The target is the YgiT-type zinc finger protein from Rhizorhabdus.

Target sequence: MAVKGRRLMNRPGIGSNTTTAILKCSSCGFESEVRMGTLMPPDQIDRKFIQRGWRIDPNKCPTCAAKPKESPMATTPSPGATKAFGKIFALLSQHFDTENGRYVTGWDDGKIAKETGMAPDVVIEFRRESFGEIREPAELALIRADINSLEQLDREHRSTVATEIAGLRGRLAEATKKLGIPA

Starting binder sequence: SFNLFKKLIKEGSKNSRIGFFAQIYYSVFLNYVPEDDDEDKQFEKFEKWMEEKFPKVFKRMKKKIKELQ

This is the structural model for those sequences.
Amino acid sequence: MAVKGRRLMNRPGIGSNTTTAILKCSSCGFESEVRMGTLMPPDQIDRKFIQRGWRIDPNKCPTCAAKPKESPMATTPSPGATKAFGKIFALLSQHFDTENGRYVTGWDDGKIAKETGMAPDVVIEFRRESFGEIREPAELALIRADINSLEQLDREHRSTVATEIAGLRGRLAEATKKLGIPA
Amino acid sequence: SFNLFKKLIKEGSKNSRIGFFAQIYYSVFLNYVPEDDDEDKQFEKFEKWMEEKFPKVFKRMKKKIKELQ
């Protein structure tokens, strides 16, 4: 729904739904958003954007509204990035089981990246740091542990055989010396 | 509190990794409802909600924010 170059969006909230006002720059297409706990009059919504440096009617972002020689330093995320990152969190909270370190069936980092338009590495890094690592199912972990145990046993057997061979070679050397037989 | 996120975003302009995590956590905070005129009270509500619903995620988030400072 759009009103005077704004659109409203219901966003799945972290405790309840929110309504978000989104404003698009008429010059460069940059989007910014304001969350509303309750519906606000249009003038109040406009004032929030003006406080962020926007010009209204025509709608211009702070960069486009500013004088050309003065470059404001961007210290806040773009509204588009904010939306995408919020969606990453929502999808992870819905589909990733932090306790078991597993996605529900049909989901993976790649699908979240596709759904949000974000690079897979962004999703992977956020999941890793905030939700946790992907862990092997217990059955696969047990199989891997058995393989590791057998590899360790194999190494121990090889070491034992090598020690016995060295011992026998020592006995042979001593016997040939004692009998006066050339090595 | 809320000014902490703004500070971390500023530092993120110098370090892409700080900026990455600050951006994500600030985005999570911005999606929180209900909105409050007092941003510190809004942040307290967000913290209580995160502790209740996502305690393990919230612990990791808080640890990461401390590391970024």

All structures and binding outcomes here are computed; none has been measured.

## Design 1

Q: The starting binder is the first reference. What follows from Y25→M and F29→L, both in its helix 2?

A: Predicted affinity increases greatly. Y25 lay against target F126 and hydrogen-bonded to target S130, whereas methionine only grazes S130. Neither side chain at 29 keeps steady contact. The binder shifts: its N31 and Y32 reach target G86, while its F20 leaves target V122 and its Q23 and I24 leave target F85. Smaller side chains may allow this reseating, though neither edit can be credited alone. Both enter the reference.

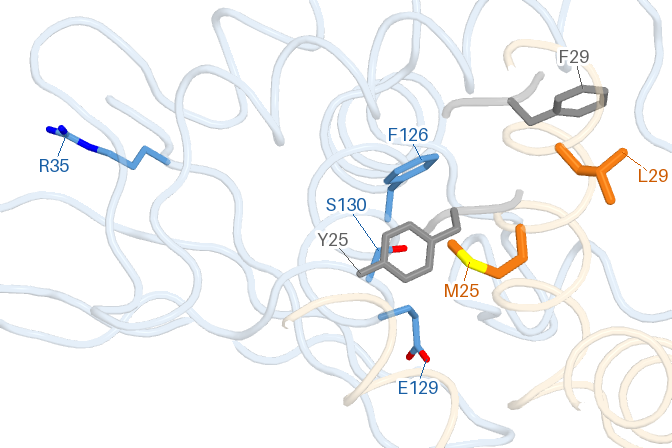
Y25→M and F29→L with target F126, E129 and S130, showing old side chains in gray, new ones in orange and target residues in blue. Throughout, dashed lines are the polar contacts of just the one model drawn; the discussion ignores those that don't recur across predictions.

## Design 2

Q: What happens with F21→R in helix 2 and R60→T in helix 4?

A: Predicted binding is much weaker. Binder F21 rested against target E129, and R60 against target F131; now no reliable placement emerges. Arginine could in principle pair with E129, but any such benefit fails to rescue the combination. The reference stands.

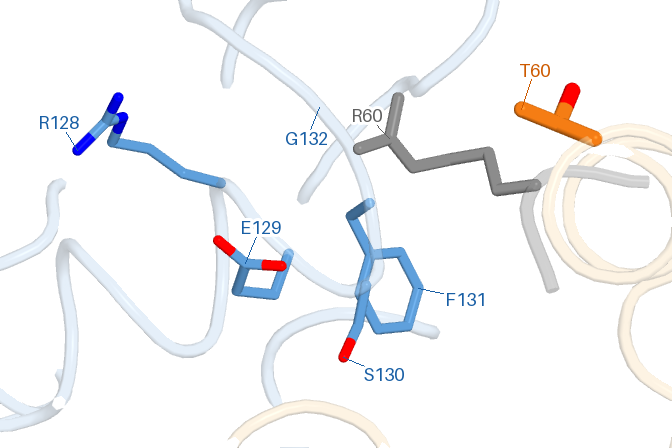
R60→T with target E129, S130, F131 and G132.

## Design 3

Q: How does R17→K in helix 2 fare?

A: Predicted affinity is essentially unchanged. Arginine only brushed target T63 and E129, and lysine has no lasting contact. Binder F20 picks up target E129, and Q23 regains target F85. Swapping positive side chains at so marginal a contact seems to matter little. The reference keeps R17.

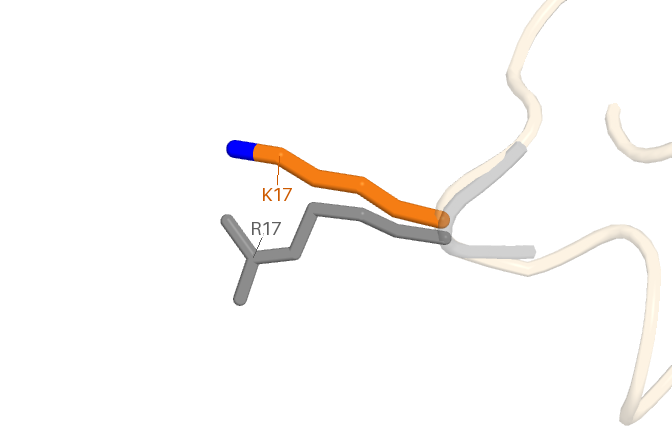
R17→K, with no target residue near enough to draw.

## Design 4

Q: What comes of I24→A in helix 2 with V57→L in helix 4?

A: Predicted affinity decreases sharply, and the binder's position becomes uncertain. Its I24 met target F126, and V57 met target F131. Alanine may leave a gap, or leucine may crowd its aromatic neighbor. Neither edit is kept.

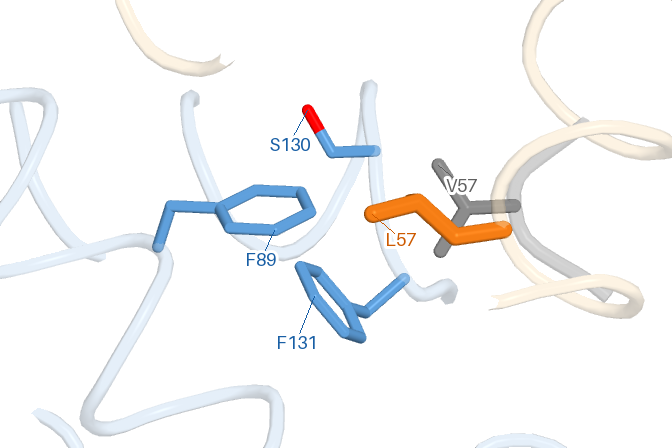
V57→L with target F89, S130 and F131.

## Design 5

Q: What does F54→L do in the loop before helix 4?

A: It makes predicted binding far weaker, with no dependable pose. The binder's ring lay against target F89 and S93. Leucine is also hydrophobic, but probably lacks the reach and flat face to cover that patch. F54 stays.

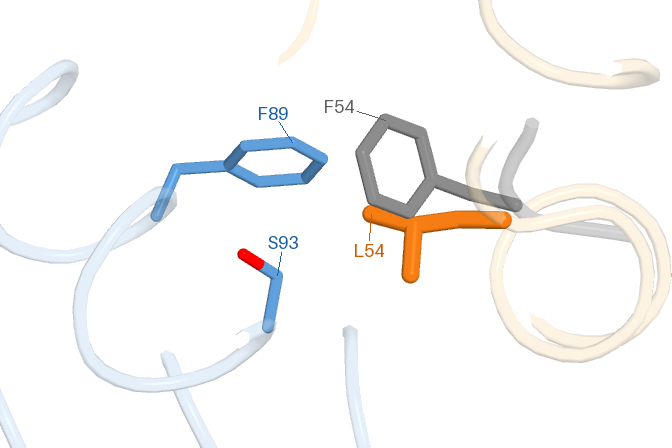
F54→L with target F89 and S93.

## Design 6

Q: What about F20→L in helix 2 with F54→Y in the loop?

A: Predicted affinity falls steeply, and the complex is poorly defined. Binder F20 nestled among target T63, F85, E125 and F126, which leucine may fill less well. Tyrosine preserves the ring beside target F89 and S93 but adds a hydroxyl that may be hard to accommodate. Either could be responsible, and both are dropped.

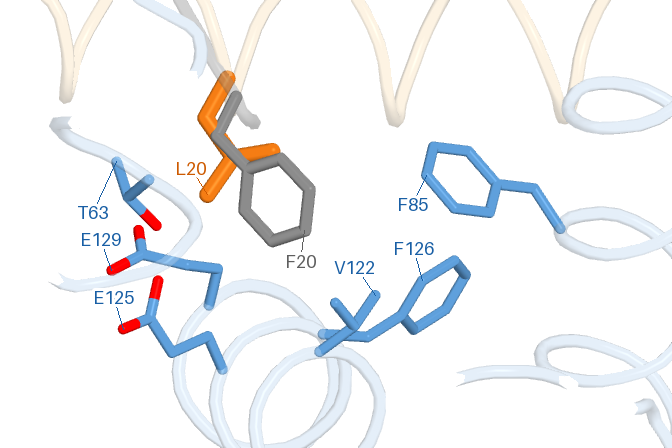
F20→L with target T63, F85, E125 and F126.

## Design 7

Q: How do F20→L and I24→W, a turn apart in helix 2, behave together?

A: Predicted binding is much weaker, and no trustworthy arrangement is found. Both original side chains touched target F126. Shrinking one while enlarging the other keeps the patch hydrophobic, which suggests that shape matters too. The reference is unchanged.

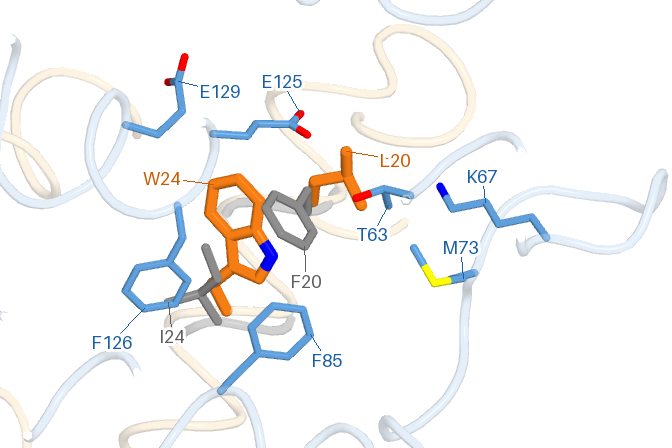
F20→L and I24→W with target T63, F85, E125 and F126.

## Design 8

Q: What results from S13→E in the loop before helix 2 and M50→K in helix 3?

A: There is a large decrease in predicted affinity, with no settled pose. Binder S13 only skimmed target P72, as M50 did target F89, so these contacts explain little. New charges might disturb the binder's fold or suit the surface near F89 poorly. Both edits are discarded.

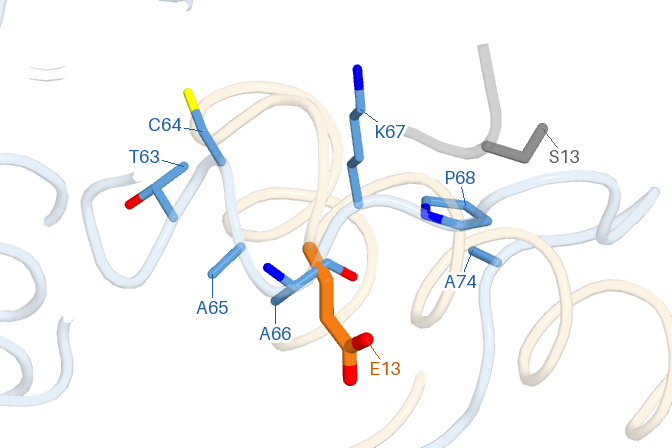
S13→E with target C64, K67, P68 and A74.

## Design 9

Q: What is the effect of Q23→N in helix 2 with K64→D in helix 4?

A: Predicted binding weakens greatly, leaving the docking uncertain. Binder Q23 leaned on target P77, and K64 formed a salt bridge with target E129. Aspartate would put like charges together, a plausible cause, although the shorter asparagine may contribute. Neither is retained.

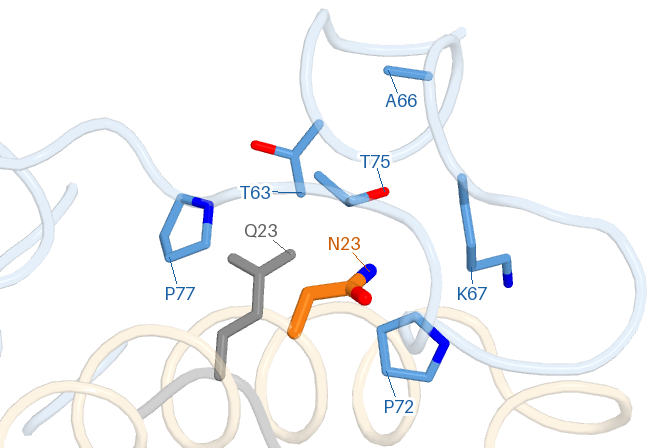
Q23→N with target P72, T75 and P77.

## Design 10

Q: How does Y26→R in helix 2 turn out?

A: Predicted affinity decreases markedly. Tyrosine sat against target T76, while arginine only brushes target P77. Binder F21 also loses target E129, and new contacts with target V122, F85 and F89 do not compensate. A ring may suit this loop better than a flexible, charged chain. Y26 remains.

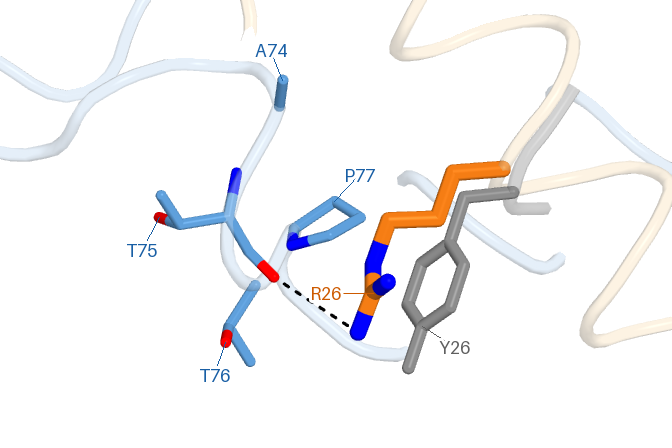
Y26→R with target T75, T76 and P77.

## Design 11

Q: What follows from S27→Q in helix 2?

A: Predicted binding is far weaker, and the binder finds no convincing position. Its serine fitted against target T82 and F85, where the helices probably lie too close for a longer side chain. The reference keeps S27.

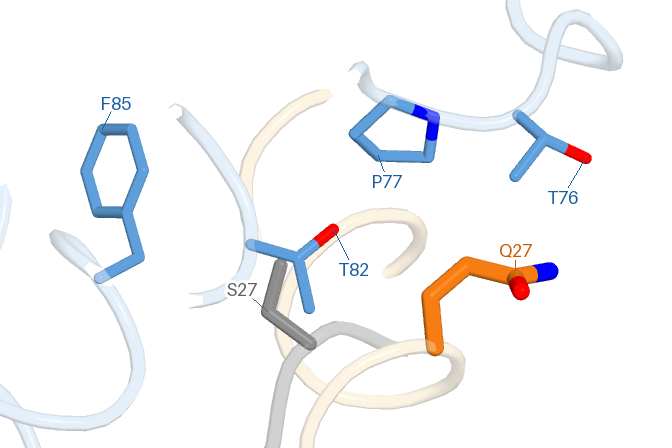
S27→Q with target P77, T82 and F85.

## Design 12

Q: What happens with F21→E in helix 2?

A: Predicted affinity drops heavily, with no reliable pose. The binder's ring lay along target E129. Glutamate removes that nonpolar surface and probably repels E129 as well. The edit is set aside.

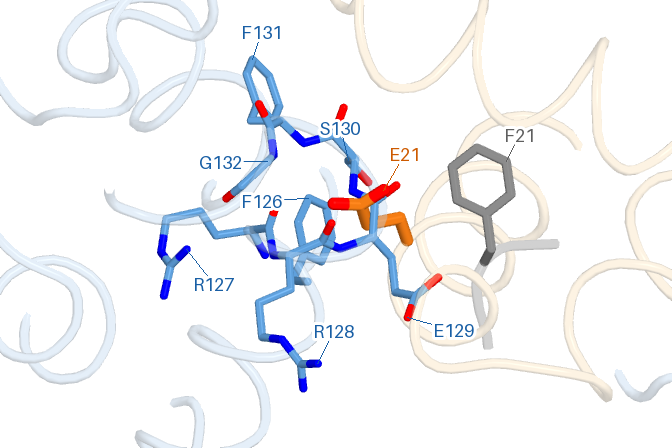
F21→E with target F126, E129 and S130.

## Design 13

Q: How does R60→Q in helix 4 compare?

A: Predicted binding is much weaker, and the placement is unresolved. Arginine's long, positive side chain lay against target F131, and such groups pair well with aromatic rings. Glutamine, like the earlier threonine, is shorter and neutral, so it may be unable to substitute. R60 stays.

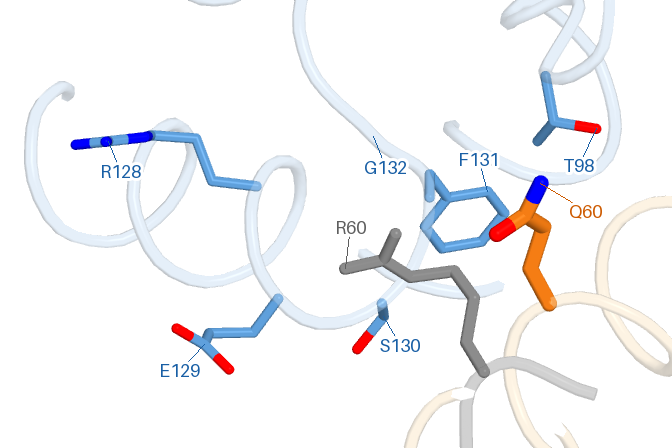
R60→Q with target S130, F131 and G132.

## Design 14

Q: What comes of S27→D in helix 2 and V57→I in helix 4?

A: Predicted affinity decreases greatly, with no clear binding position. Aspartate brings charge and bulk to where serine met target T82 and F85, and isoleucine enlarges the valine beside target F131. Crowding is possible at either site. Neither edit is carried forward.

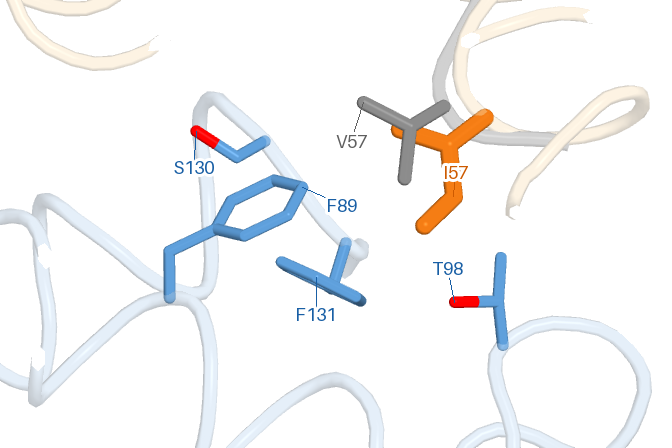
V57→I with target F89, S130 and F131.

## Design 15

Q: What do F21→M and Y32→F, both in helix 2, produce?

A: Predicted binding is stronger. Methionine maintains the contact with target E129 and, unlike arginine or glutamate, is nonpolar. F32 rests against target G86 where tyrosine hydrogen-bonded to its backbone. Binder F20, I24 and W49 gain target E129, F85 and F89 respectively, while K56 loses target T98. Closer nonpolar packing may explain the pair's gain. Both join the reference.

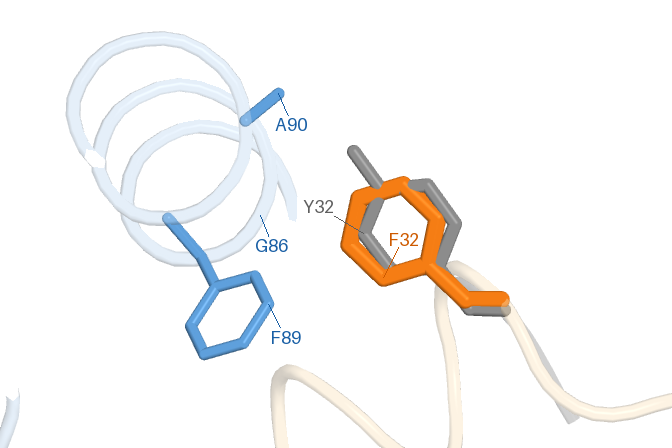
Y32→F with target G86, F89 and A90.

## Design 16

Q: What is the result of Q23→H in helix 2 with V57→Y in helix 4?

A: Predicted affinity is far lower, and the pose is in doubt. Binder Q23 touched target M73 and P77 and hydrogen-bonded to the T75 backbone, a geometry histidine may not match. Tyrosine may overfill valine's place beside target S130 and F131. The reference stands.

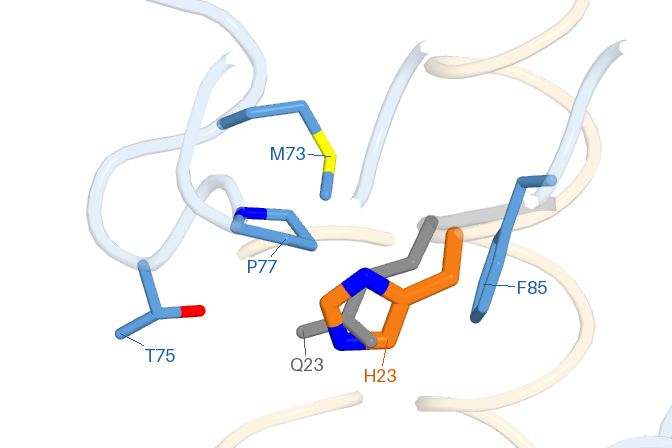
Q23→H with target M73, T75, P77 and F85.

## Design 17

Q: What does G19→Q do in helix 2?

A: Predicted affinity increases. Glycine had no steady contact, whereas glutamine lightly touches target M73 and T75. Binder Q23 now lies against T75, though W49 leaves target F89. The new side chain's contact is slight, so replacing glycine may also help by steadying the helix. This becomes the reference.

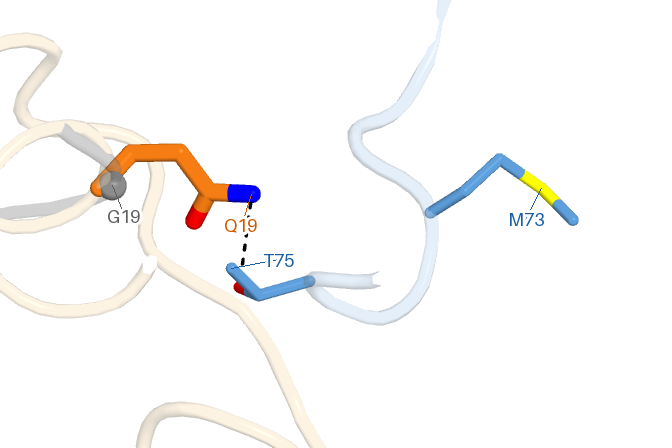
G19→Q with target M73 and T75.

## Design 18

Q: How does G12→Y fare in the loop before helix 2?

A: Predicted binding is much weaker. Glycine grazed target M73 and T75, but tyrosine makes no lasting contact. Binder Q23 stops resting against T75, and K64 loses a hydrogen bond to the target's R128 backbone, although W49 regains target F89. The loop may need glycine's flexibility or small size. G12 stays.

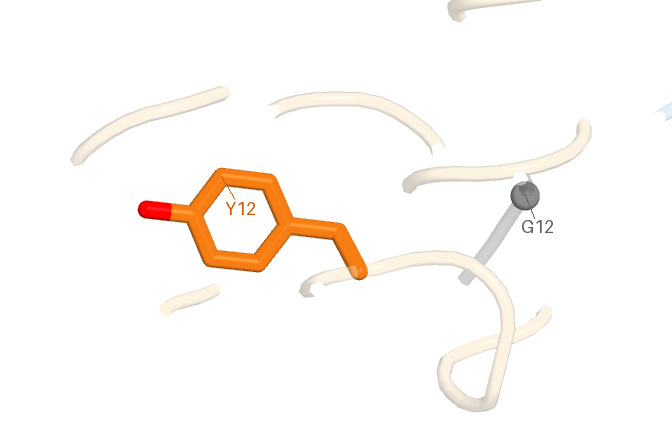
G12→Y, with no target residue near enough to draw.

## What the predictions favor

Design 17 is the best overall, carrying G19→Q, F21→M, Y25→M, F29→L and Y32→F. Its interface is confidently modelled, and its predicted binding is far stronger than the starting binder's.

Final sequence: SFNLFKKLIKEGSKNSRIQFMAQIMYSVLLNFVPEDDDEDKQFEKFEKWMEEKFPKVFKRMKKKIKELQ

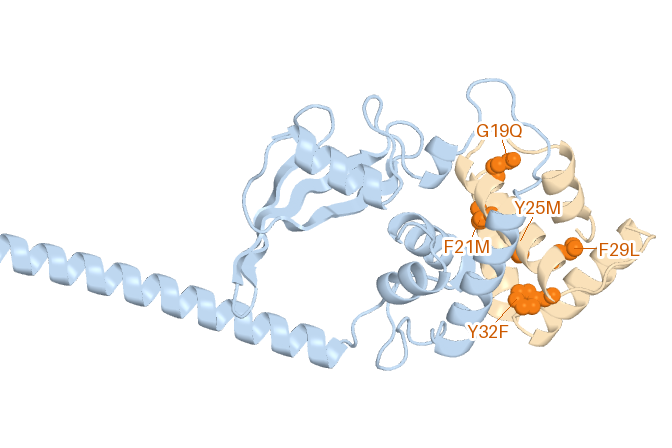
The whole final complex, with the target pale blue, the binder pale orange and side chains that differ from the start as orange spheres.

The predictions favor closely fitted hydrophobic side chains against the target's phenylalanines: binder F20 and I24 at F85 and F126, V28, M50 and F54 at F89, and V57 at F131. Single edits support phenylalanine at 54, tyrosine at 26, small serine at 27, long arginine at 60, glycine at loop position 12 and glutamine over glycine at 19. The evidence for F20, Q23, I24, V57 and K64 comes only from paired edits.

Around target E129, the favored arrangement is a nonpolar side chain at binder position 21, with R17 and K64 forming salt bridges, although lysine served about as well at 17 when tried. Binder K56 pairs with target E99, and Q23 lies along target T75 and P77.

The predictions argue against acidic side chains facing E129, extra bulk at 12 or 27, and shorter side chains at 54 or 60. More tentatively, they discourage resizing 20, 24 or 57.